# Substitutions in a nanobody modelled against CasB

## The starting design

The target was the CRISPR-associated protein CasB from Bifidobacterium, possibly one domain of it, and the binder was a nanobody (VHH).

Target sequence: MANSYLAWARPRFARLQDGYLNGTYTRADLANLRNSFKKPCGSDPKASKWSLNGMDYRGYAKPTRMEQASWYAFGLYAYHQQGNQYKPMYKEGERFNKALRILADTGEDVDELYRKLLNTHNMQEAAPFCLRIIRLLNEHDIPLDHALLALDLARLNKPDSANMVRRDWSRLLD

Starting nanobody: QVQLVESGGGLVQPGRSLRLSCAASGYDISRRSSAWYRQAPGKQRELVASILGGDYTEYADSVKGRFTISRDNGKNTVYLQMNSLKPEDTAVYYCNVGGRDYWGQGTQVTVSS

Predicted starting complex, target first:
Amino acid sequence: MANSYLAWARPRFARLQDGYLNGTYTRADLANLRNSFKKPCGSDPKASKWSLNGMDYRGYAKPTRMEQASWYAFGLYAYHQQGNQYKPMYKEGERFNKALRILADTGEDVDELYRKLLNTHNMQEAAPFCLRIIRLLNEHDIPLDHALLALDLARLNKPDSANMVRRDWSRLLD
Amino acid sequence: QVQLVESGGGLVQPGRSLRLSCAASGYDISRRSSAWYRQAPGKQRELVASILGGDYTEYADSVKGRFTISRDNGKNTVYLQMNSLKPEDTAVYYCNVGGRDYWGQGTQVTVSS
């Protein structure tokens, strides 16, 4: 089965970015996404407009793993692009592990931050560390594919795949 | 105070080469990204090339294989080598650092018969 999340999310990241860089008409949307990052998933319709609405397999009583991951990933994009109207921070195909390696290669002292990220037990614990990393990526203009990051985050809450994600992230720390 | 000074532009025939320079002061280019943008009359400014920490480079599709971004950390200077120039490369070229509002004054490149 094709990965339906990427097909749904990537055009939305692209539209959100285009509206910010080429028209500024999504500036308020980015602010709403940032302000909602720490809120319960789905609790703010202005953030849900981008991160959840129209997604397949929506949760009833609580968000699915993918809903929670998408909620974080759109917020992380909004922080990643903050204050930068010149270079697109969403770049299709650019994996998170490559961004981590490029950031380390800038000479930023990230060893402890990366170690803390890798020692988290789920995506909810990982999200604050991802935000700290995203702020550094913003300072260095290092882009990534936030839809792929959402998939990584969702997999952190699935026991079969969590160790694979952490191994993938750690390969570039060596 | 950050200052960026672009130089190296000019009028050249199609197929020729130019090398642009961006000398930076008040900003250490070795630790941050640097980029070249261009703006043709009546067009929006567009990214041409960027260089990140660790010498990772990115290029617009329209210039891949023809343009090369590089830097000399000892001179705190970013370069854009532009080969096989085409009339559509005609623009004012700007240096930008850190994705912030630090720009030079620009250098004109005109490619015309």

All structures and effects described here were predicted by computer rather than measured. Numbering runs sequentially along each chain and follows no antibody scheme.

In the binder's CDR1, Arg31, Arg32 and Ser33 hydrogen-bonded to target His140, Glu139 and Asp141, respectively. In CDR2, Leu52 and Tyr56 lay against target Ile102, Tyr56 bonded to target Asp105, Ser50 bonded to target Lys87, and Glu58 formed salt bridges with target Lys87 and Lys91. In CDR3, Gly99, Arg100 and Asp101 hydrogen-bonded to target Asp141, Asn138 and Tyr86, respectively. Framework Tyr37 and Trp103 also rested on that tyrosine.

Each design altered the best nanobody so far, called the template.

## Gly53 to Asn and Asp101 to Phe

Against the target, this design showed a large predicted loss in affinity. Binder Gly53 had grazed target Ile102 and Thr106, and binder Asp101 had bonded to target Tyr86. No reliable pose emerged, so crowding at 53 and loss of that bond were only possible explanations.

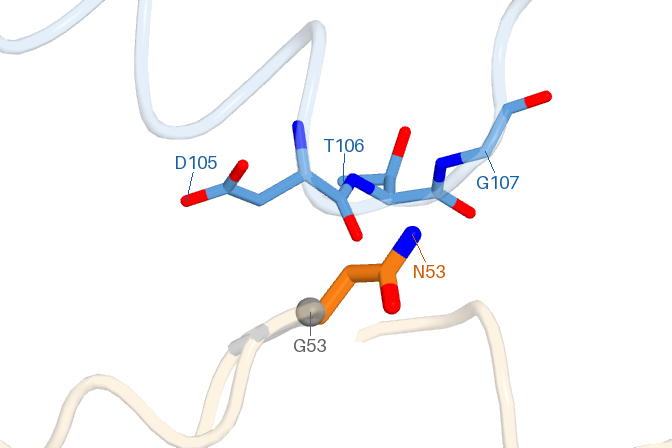
Gly53 to Asn on the earlier pose, with the old side chain gray, the new one orange and target Asp105, Thr106 and Gly107 blue. Here and below, any dashes link polar atoms that lie close in one sampled model; the text goes by what most predictions agree on, which may be fewer bonds.

## Gly99 to Ala

Changing Gly99 to Ala made the predicted hold on the target much tighter. The glycine backbone had hydrogen-bonded to target Asp141, whereas alanine nestled against that residue. Binder Leu47 gained contact with target Lys87, although binder Tyr37 and Asp101 lost their bonds to target Tyr86. The added methyl may have filled a small gap or stiffened CDR3. This design became the template.

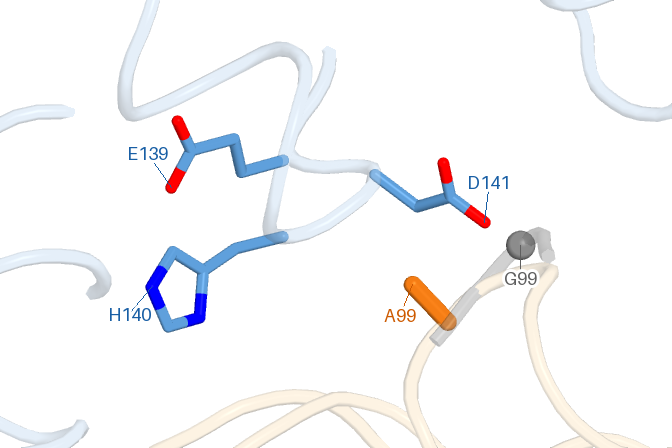
Gly99 to Ala on the new pose, beside target Glu139, His140 and Asp141.

## Arg31 to Gly and Arg100 to Leu

Compared with the template, this pair was predicted to be far worse, and its placement was uncertain. Binder Arg31 had only brushed target His140, but Arg100 had contacted target Asn84 and Tyr86, bonded to Asn138 and formed a salt bridge with Asp141. Leucine's side chain cannot make such polar contacts, a plausible cost that could not be separated from the change at 31.

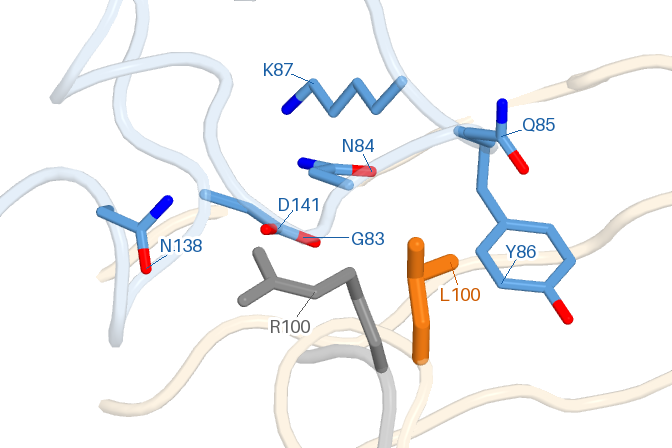
Arg100 to Leu on the earlier pose, near target Asn84, Tyr86, Asn138 and Asp141.

## Gly54 to Ala and Asp101 to Lys

Built into the template, these substitutions tightened predicted binding. Binder position 54 skimmed target Asp105 before and after, and neither residue at 101 had a steady partner. Elsewhere, binder Arg31 gained contact with target Thr106, while Arg32 lost its bond to target Glu139 and Leu52 left target Ile102. These contacts did not explain the gain. Both substitutions were carried forward.

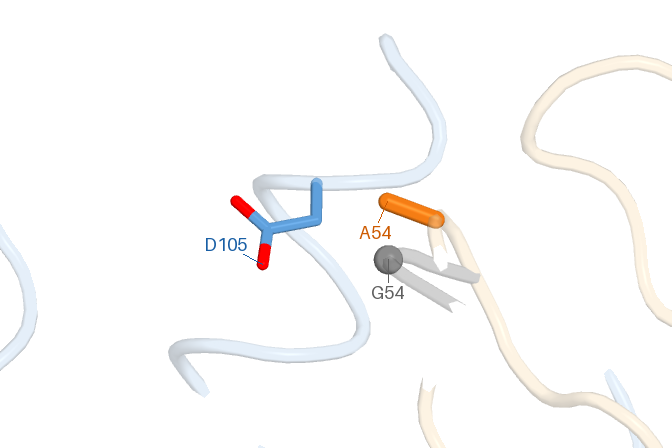
Gly54 to Ala beside target Asp105.

## Ala99 to Gly

According to the model, returning Ala99 to Gly probably lowered affinity sharply. Alanine had pressed against target His140 and Asp141, whereas glycine hardly reached Glu139 and His140. Binder Arg31 also left target Thr106, and Ser33 lost a bond to the target's His140 backbone. This isolated reversal suggested that one methyl group helped seat CDR1 as well as CDR3.

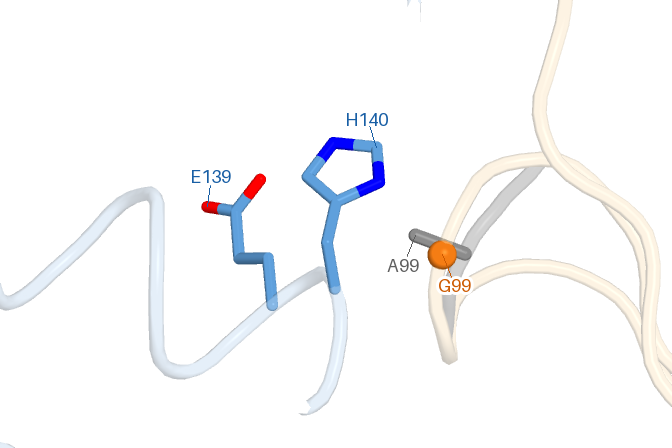
Ala99 to Gly on the new pose, beside target Glu139 and His140.

## Gly53 to Ala and Glu58 to Asp

This variant was predicted to be a much weaker binder than the template, with no dependable pose. Aspartate keeps the charge of binder Glu58 but is one carbon shorter, so it may have fallen short of target Lys87 and Lys91. Alternatively, a side chain at binder position 53 may have fitted poorly near target Ile102 and Thr106.

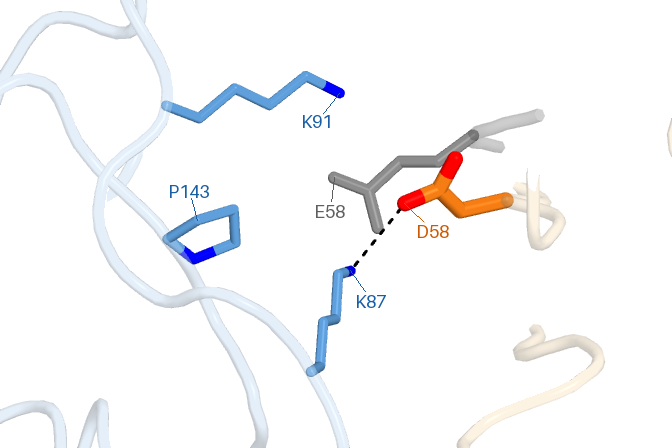
Glu58 to Asp near target Lys87, Lys91 and Pro143.

## Ser34 to Thr and Arg100 to Lys

Assessed against the target, this design gave a predicted gain in affinity. Binder position 34 made no lasting contact before or after. Lys100 gave up arginine's salt bridge to target Asp141, but still bonded to Asn138 and lay on Tyr86, to which its backbone added a hydrogen bond. Binder Arg32 settled against target His140, while Ser33, Arg45 and Leu47 of the binder lost contacts. Neither substitution could be credited alone, and both entered the template.

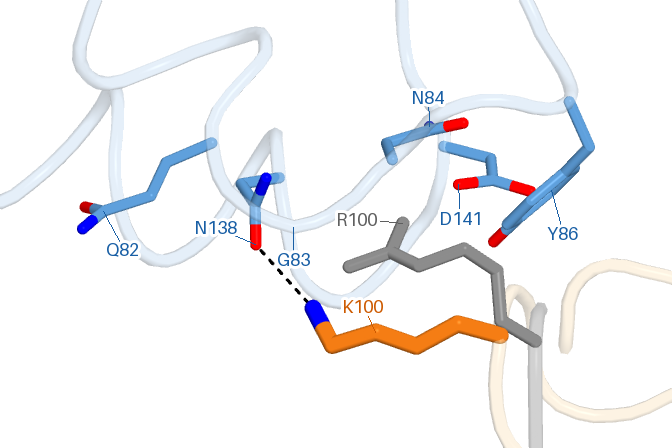
Arg100 to Lys among target Asn84, Tyr86, Asn138 and Asp141.

## Ala54 to Val and Tyr56 to Arg

With these changes, the predicted hold became much looser and the pose unresolved. Binder Tyr56 had lain across target Lys98 and Ile102 and bonded to the lysine. Arginine would replace that ring with a positive charge near another. Branched valine might also have crowded target Asp105, which Ala54 had just touched.

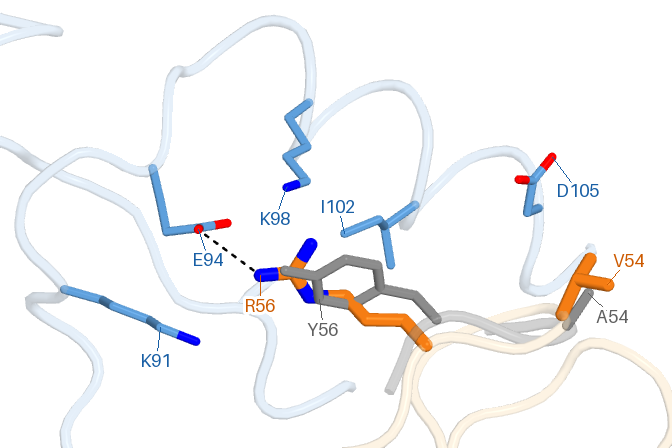
Tyr56 to Arg and Ala54 to Val near target Lys98, Ile102 and Asp105.

## Ser50 to Lys

Set against the template, Ser50 to Lys was computed to be far worse. The small serine had made only glancing contact with target Lys87. No trustworthy pose resulted, but a long, positive side chain there plausibly brought both crowding and repulsion.

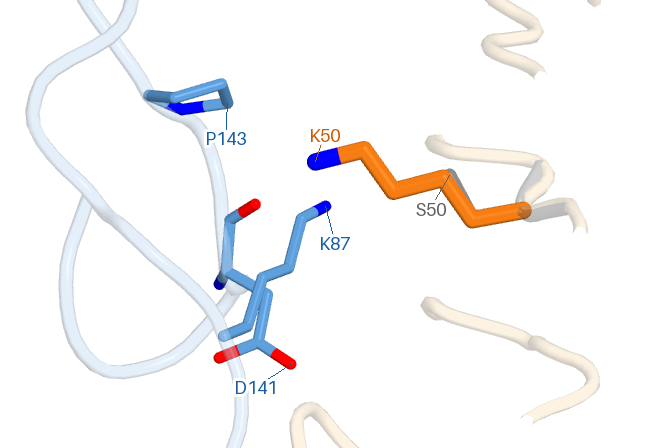
Ser50 to Lys on the earlier pose, near target Lys87, Asp141 and Pro143.

## Arg31 to Gly and Tyr56 to Asn

Introduced together, these substitutions greatly loosened modelled binding and left no convincing pose. Binder Arg31 had leaned on target Thr106, and Tyr56 on target Lys98 and Ile102. Both replacements were smaller, so either may have covered too little of this helical surface.

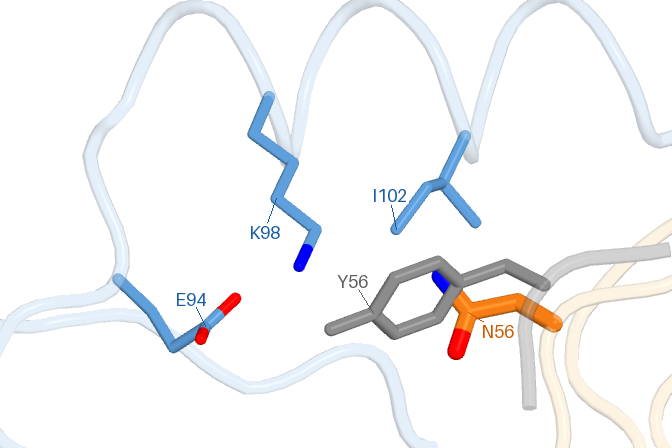
Tyr56 to Asn near target Glu94, Lys98 and Ile102.

## Glu58 to Tyr and Ala99 to Gly

The model indicated that this pair probably cut affinity steeply. Binder Tyr58 rested on target Lys87 but lacked both of glutamate's salt bridges, and Gly99 lost alanine's snug fit against target His140 and Asp141. The nanobody shifted: its Arg31 and Arg32 left target Thr106, and new contacts with target Gly107, His140 and Asp141 apparently did not compensate.

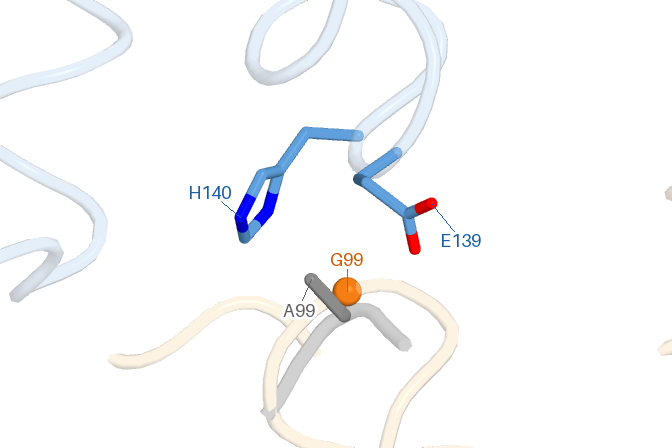
Ala99 to Gly on this design's pose, near target Glu139 and His140.

## Leu52 to Phe and Ala54 to Thr

This variant was expected to bind much more weakly than the template and could not be placed reliably. Binder Leu52 had sat against target Ile142, with Ala54 at the edge of target Asp105. Both replacements added bulk, perhaps more than CDR2 could accommodate.

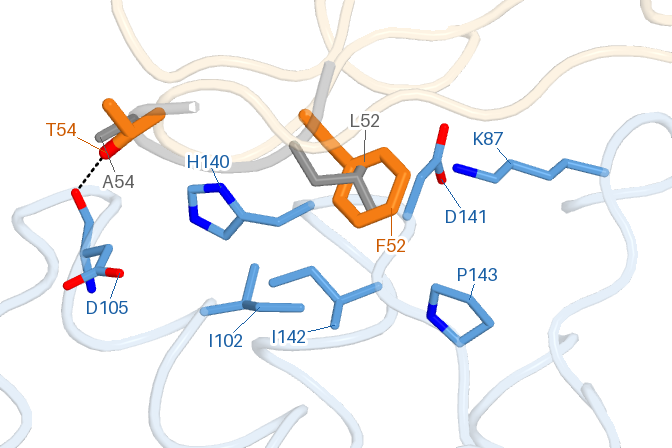
Leu52 to Phe and Ala54 to Thr near target Ile102, Asp105 and Ile142.

## Arg31 to Gly and Glu58 to Trp

Modelled against the target, this design suffered a large loss in affinity and had no clear pose. Neutral, bulky tryptophan could not reproduce the salt bridges to target Lys87 and Lys91, and glycine removed the side chain that had met target Thr106. Either could have contributed.

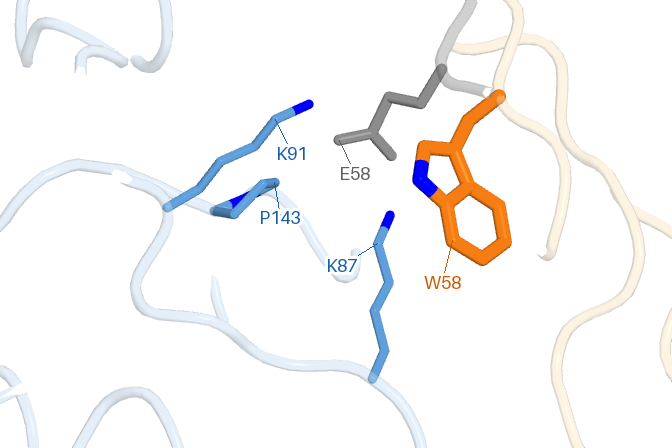
Glu58 to Trp near target Lys87, Lys91 and Pro143.

## Tyr56 to Glu and Lys100 to Asn

These changes left the predicted grip far looser and the placement doubtful. Glutamate might attract target Lys98, but lacks tyrosine's broad face for covering target Ile102. Asparagine may have been too short to span target Tyr86 and Asn138 as binder Lys100 had.

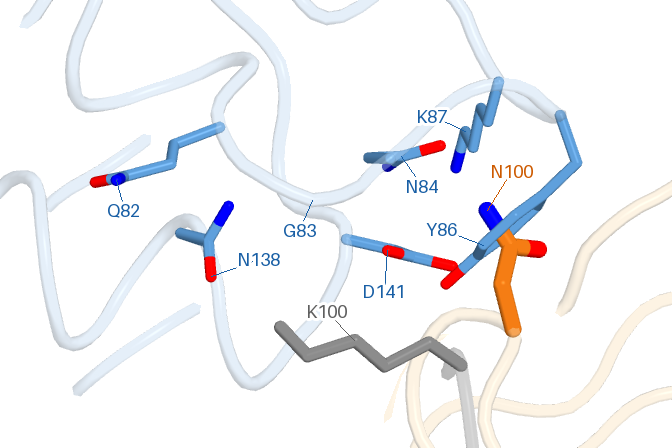
Lys100 to Asn on the earlier pose, near target Tyr86, Asn138 and Asp141.

## Leu52 to Phe and Tyr56 to Glu

Relative to the template, this pair came out far worse in prediction, without a settled pose. It altered the binder's hydrophobic contacts with both target Ile142 and Ile102. Each substitution had already appeared in a losing pair, but neither was tested alone.

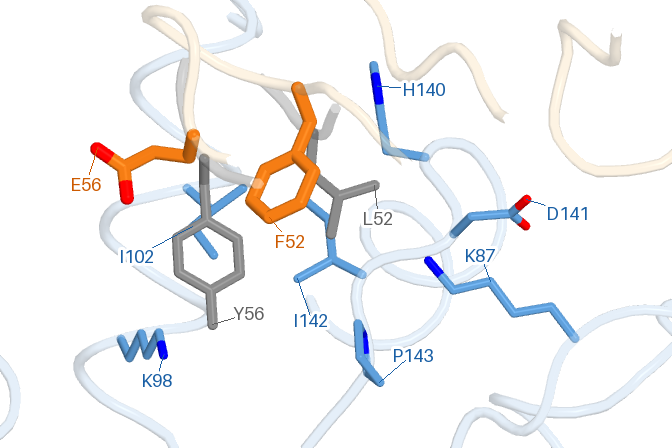
Leu52 to Phe and Tyr56 to Glu on the earlier pose, near target Lys98, Ile102 and Ile142.

## Ala99 to Tyr and Lys100 to Gln

Placed in the template, these substitutions severely weakened predicted binding and yielded no credible pose. Tyrosine may have overfilled alanine's space against target His140 and Asp141. Glutamine removed a positive charge and may have disturbed the contacts with target Tyr86 and Asn138.

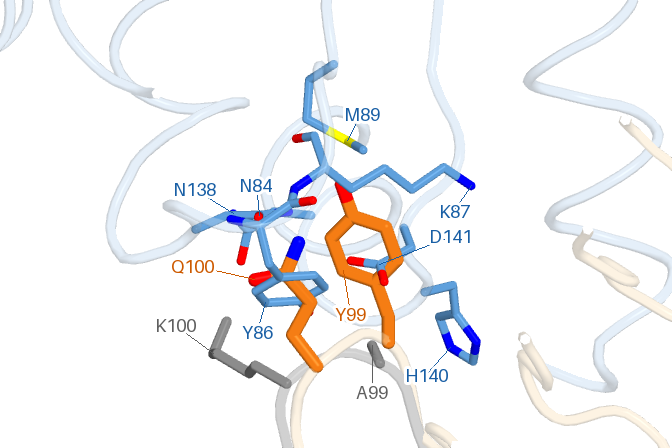
Ala99 to Tyr and Lys100 to Gln on the earlier pose, near target Tyr86, Asn138, His140 and Asp141.

## Ser33 to Arg and Ala99 to Arg

By the model's estimate, this pair probably reduced affinity greatly. Binder Ser33 had lightly touched target His140 and Asp141, where Ala99 fitted closely. The pose was uncertain, but the bulk of two arginines may have outweighed any attraction to target Glu139 and Asp141.

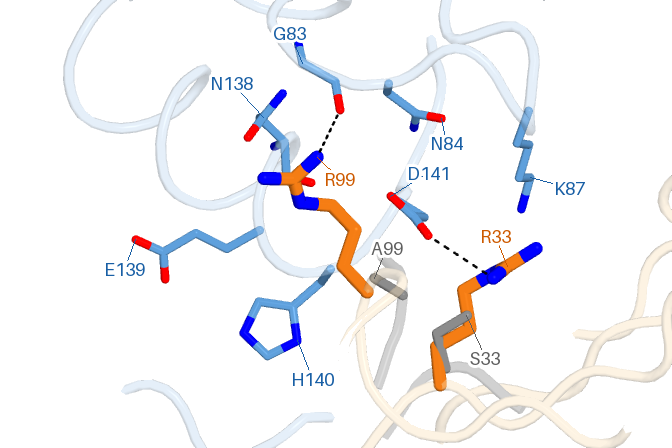
Ala99 to Arg and Ser33 to Arg near target Glu139, His140 and Asp141.

## The final design and what the target favors

The best design carried Ser34 to Thr, Gly54 to Ala, Gly99 to Ala, Arg100 to Lys and Asp101 to Lys. It was predicted to bind far better than the start, with a confidently modelled interface.

Final nanobody: QVQLVESGGGLVQPGRSLRLSCAASGYDISRRSTAWYRQAPGKQRELVASILGADYTEYADSVKGRFTISRDNGKNTVYLQMNSLKPEDTAVYYCNVGAKKYWGQGTQVTVSS

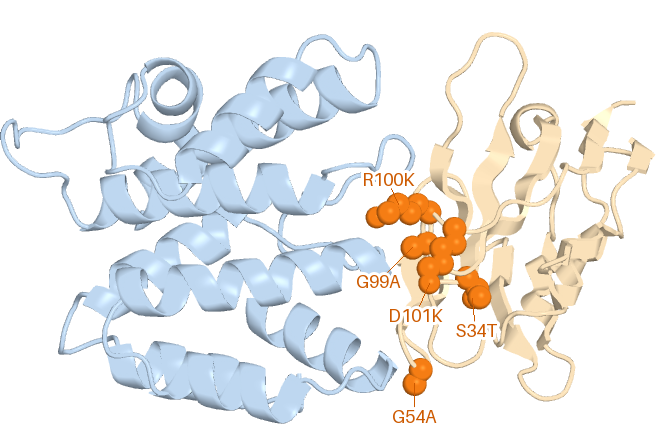
The final complex, with the target pale blue, the binder pale orange and side chains that differ from the start as orange spheres.

The predictions most clearly favored alanine at binder position 99, against target His140 and Asp141. Glycine alone was much worse, as were pairs containing tyrosine or arginine there.

They also favored keeping a long, acidic Glu58 between target Lys87 and Lys91, an aromatic Tyr56 on target Lys98 and Ile102, and an aliphatic Leu52 on target Ile142. A long, positive Lys100 reached target Asn138 and joined binder Tyr37 and Trp103 around target Tyr86, while binder Arg31 and Arg32 engaged target Thr106 and His140. These preferences were less certain, resting on contacts and paired substitutions. Binder Asp55 remained near the like charge of target Asp105, an untested possible liability.

The predictions argued against lysine at binder position 50 and, more tentatively, against enlarging 33, 52 or 53, going beyond alanine at 54, or removing the side chain at 31 or the charge at 100.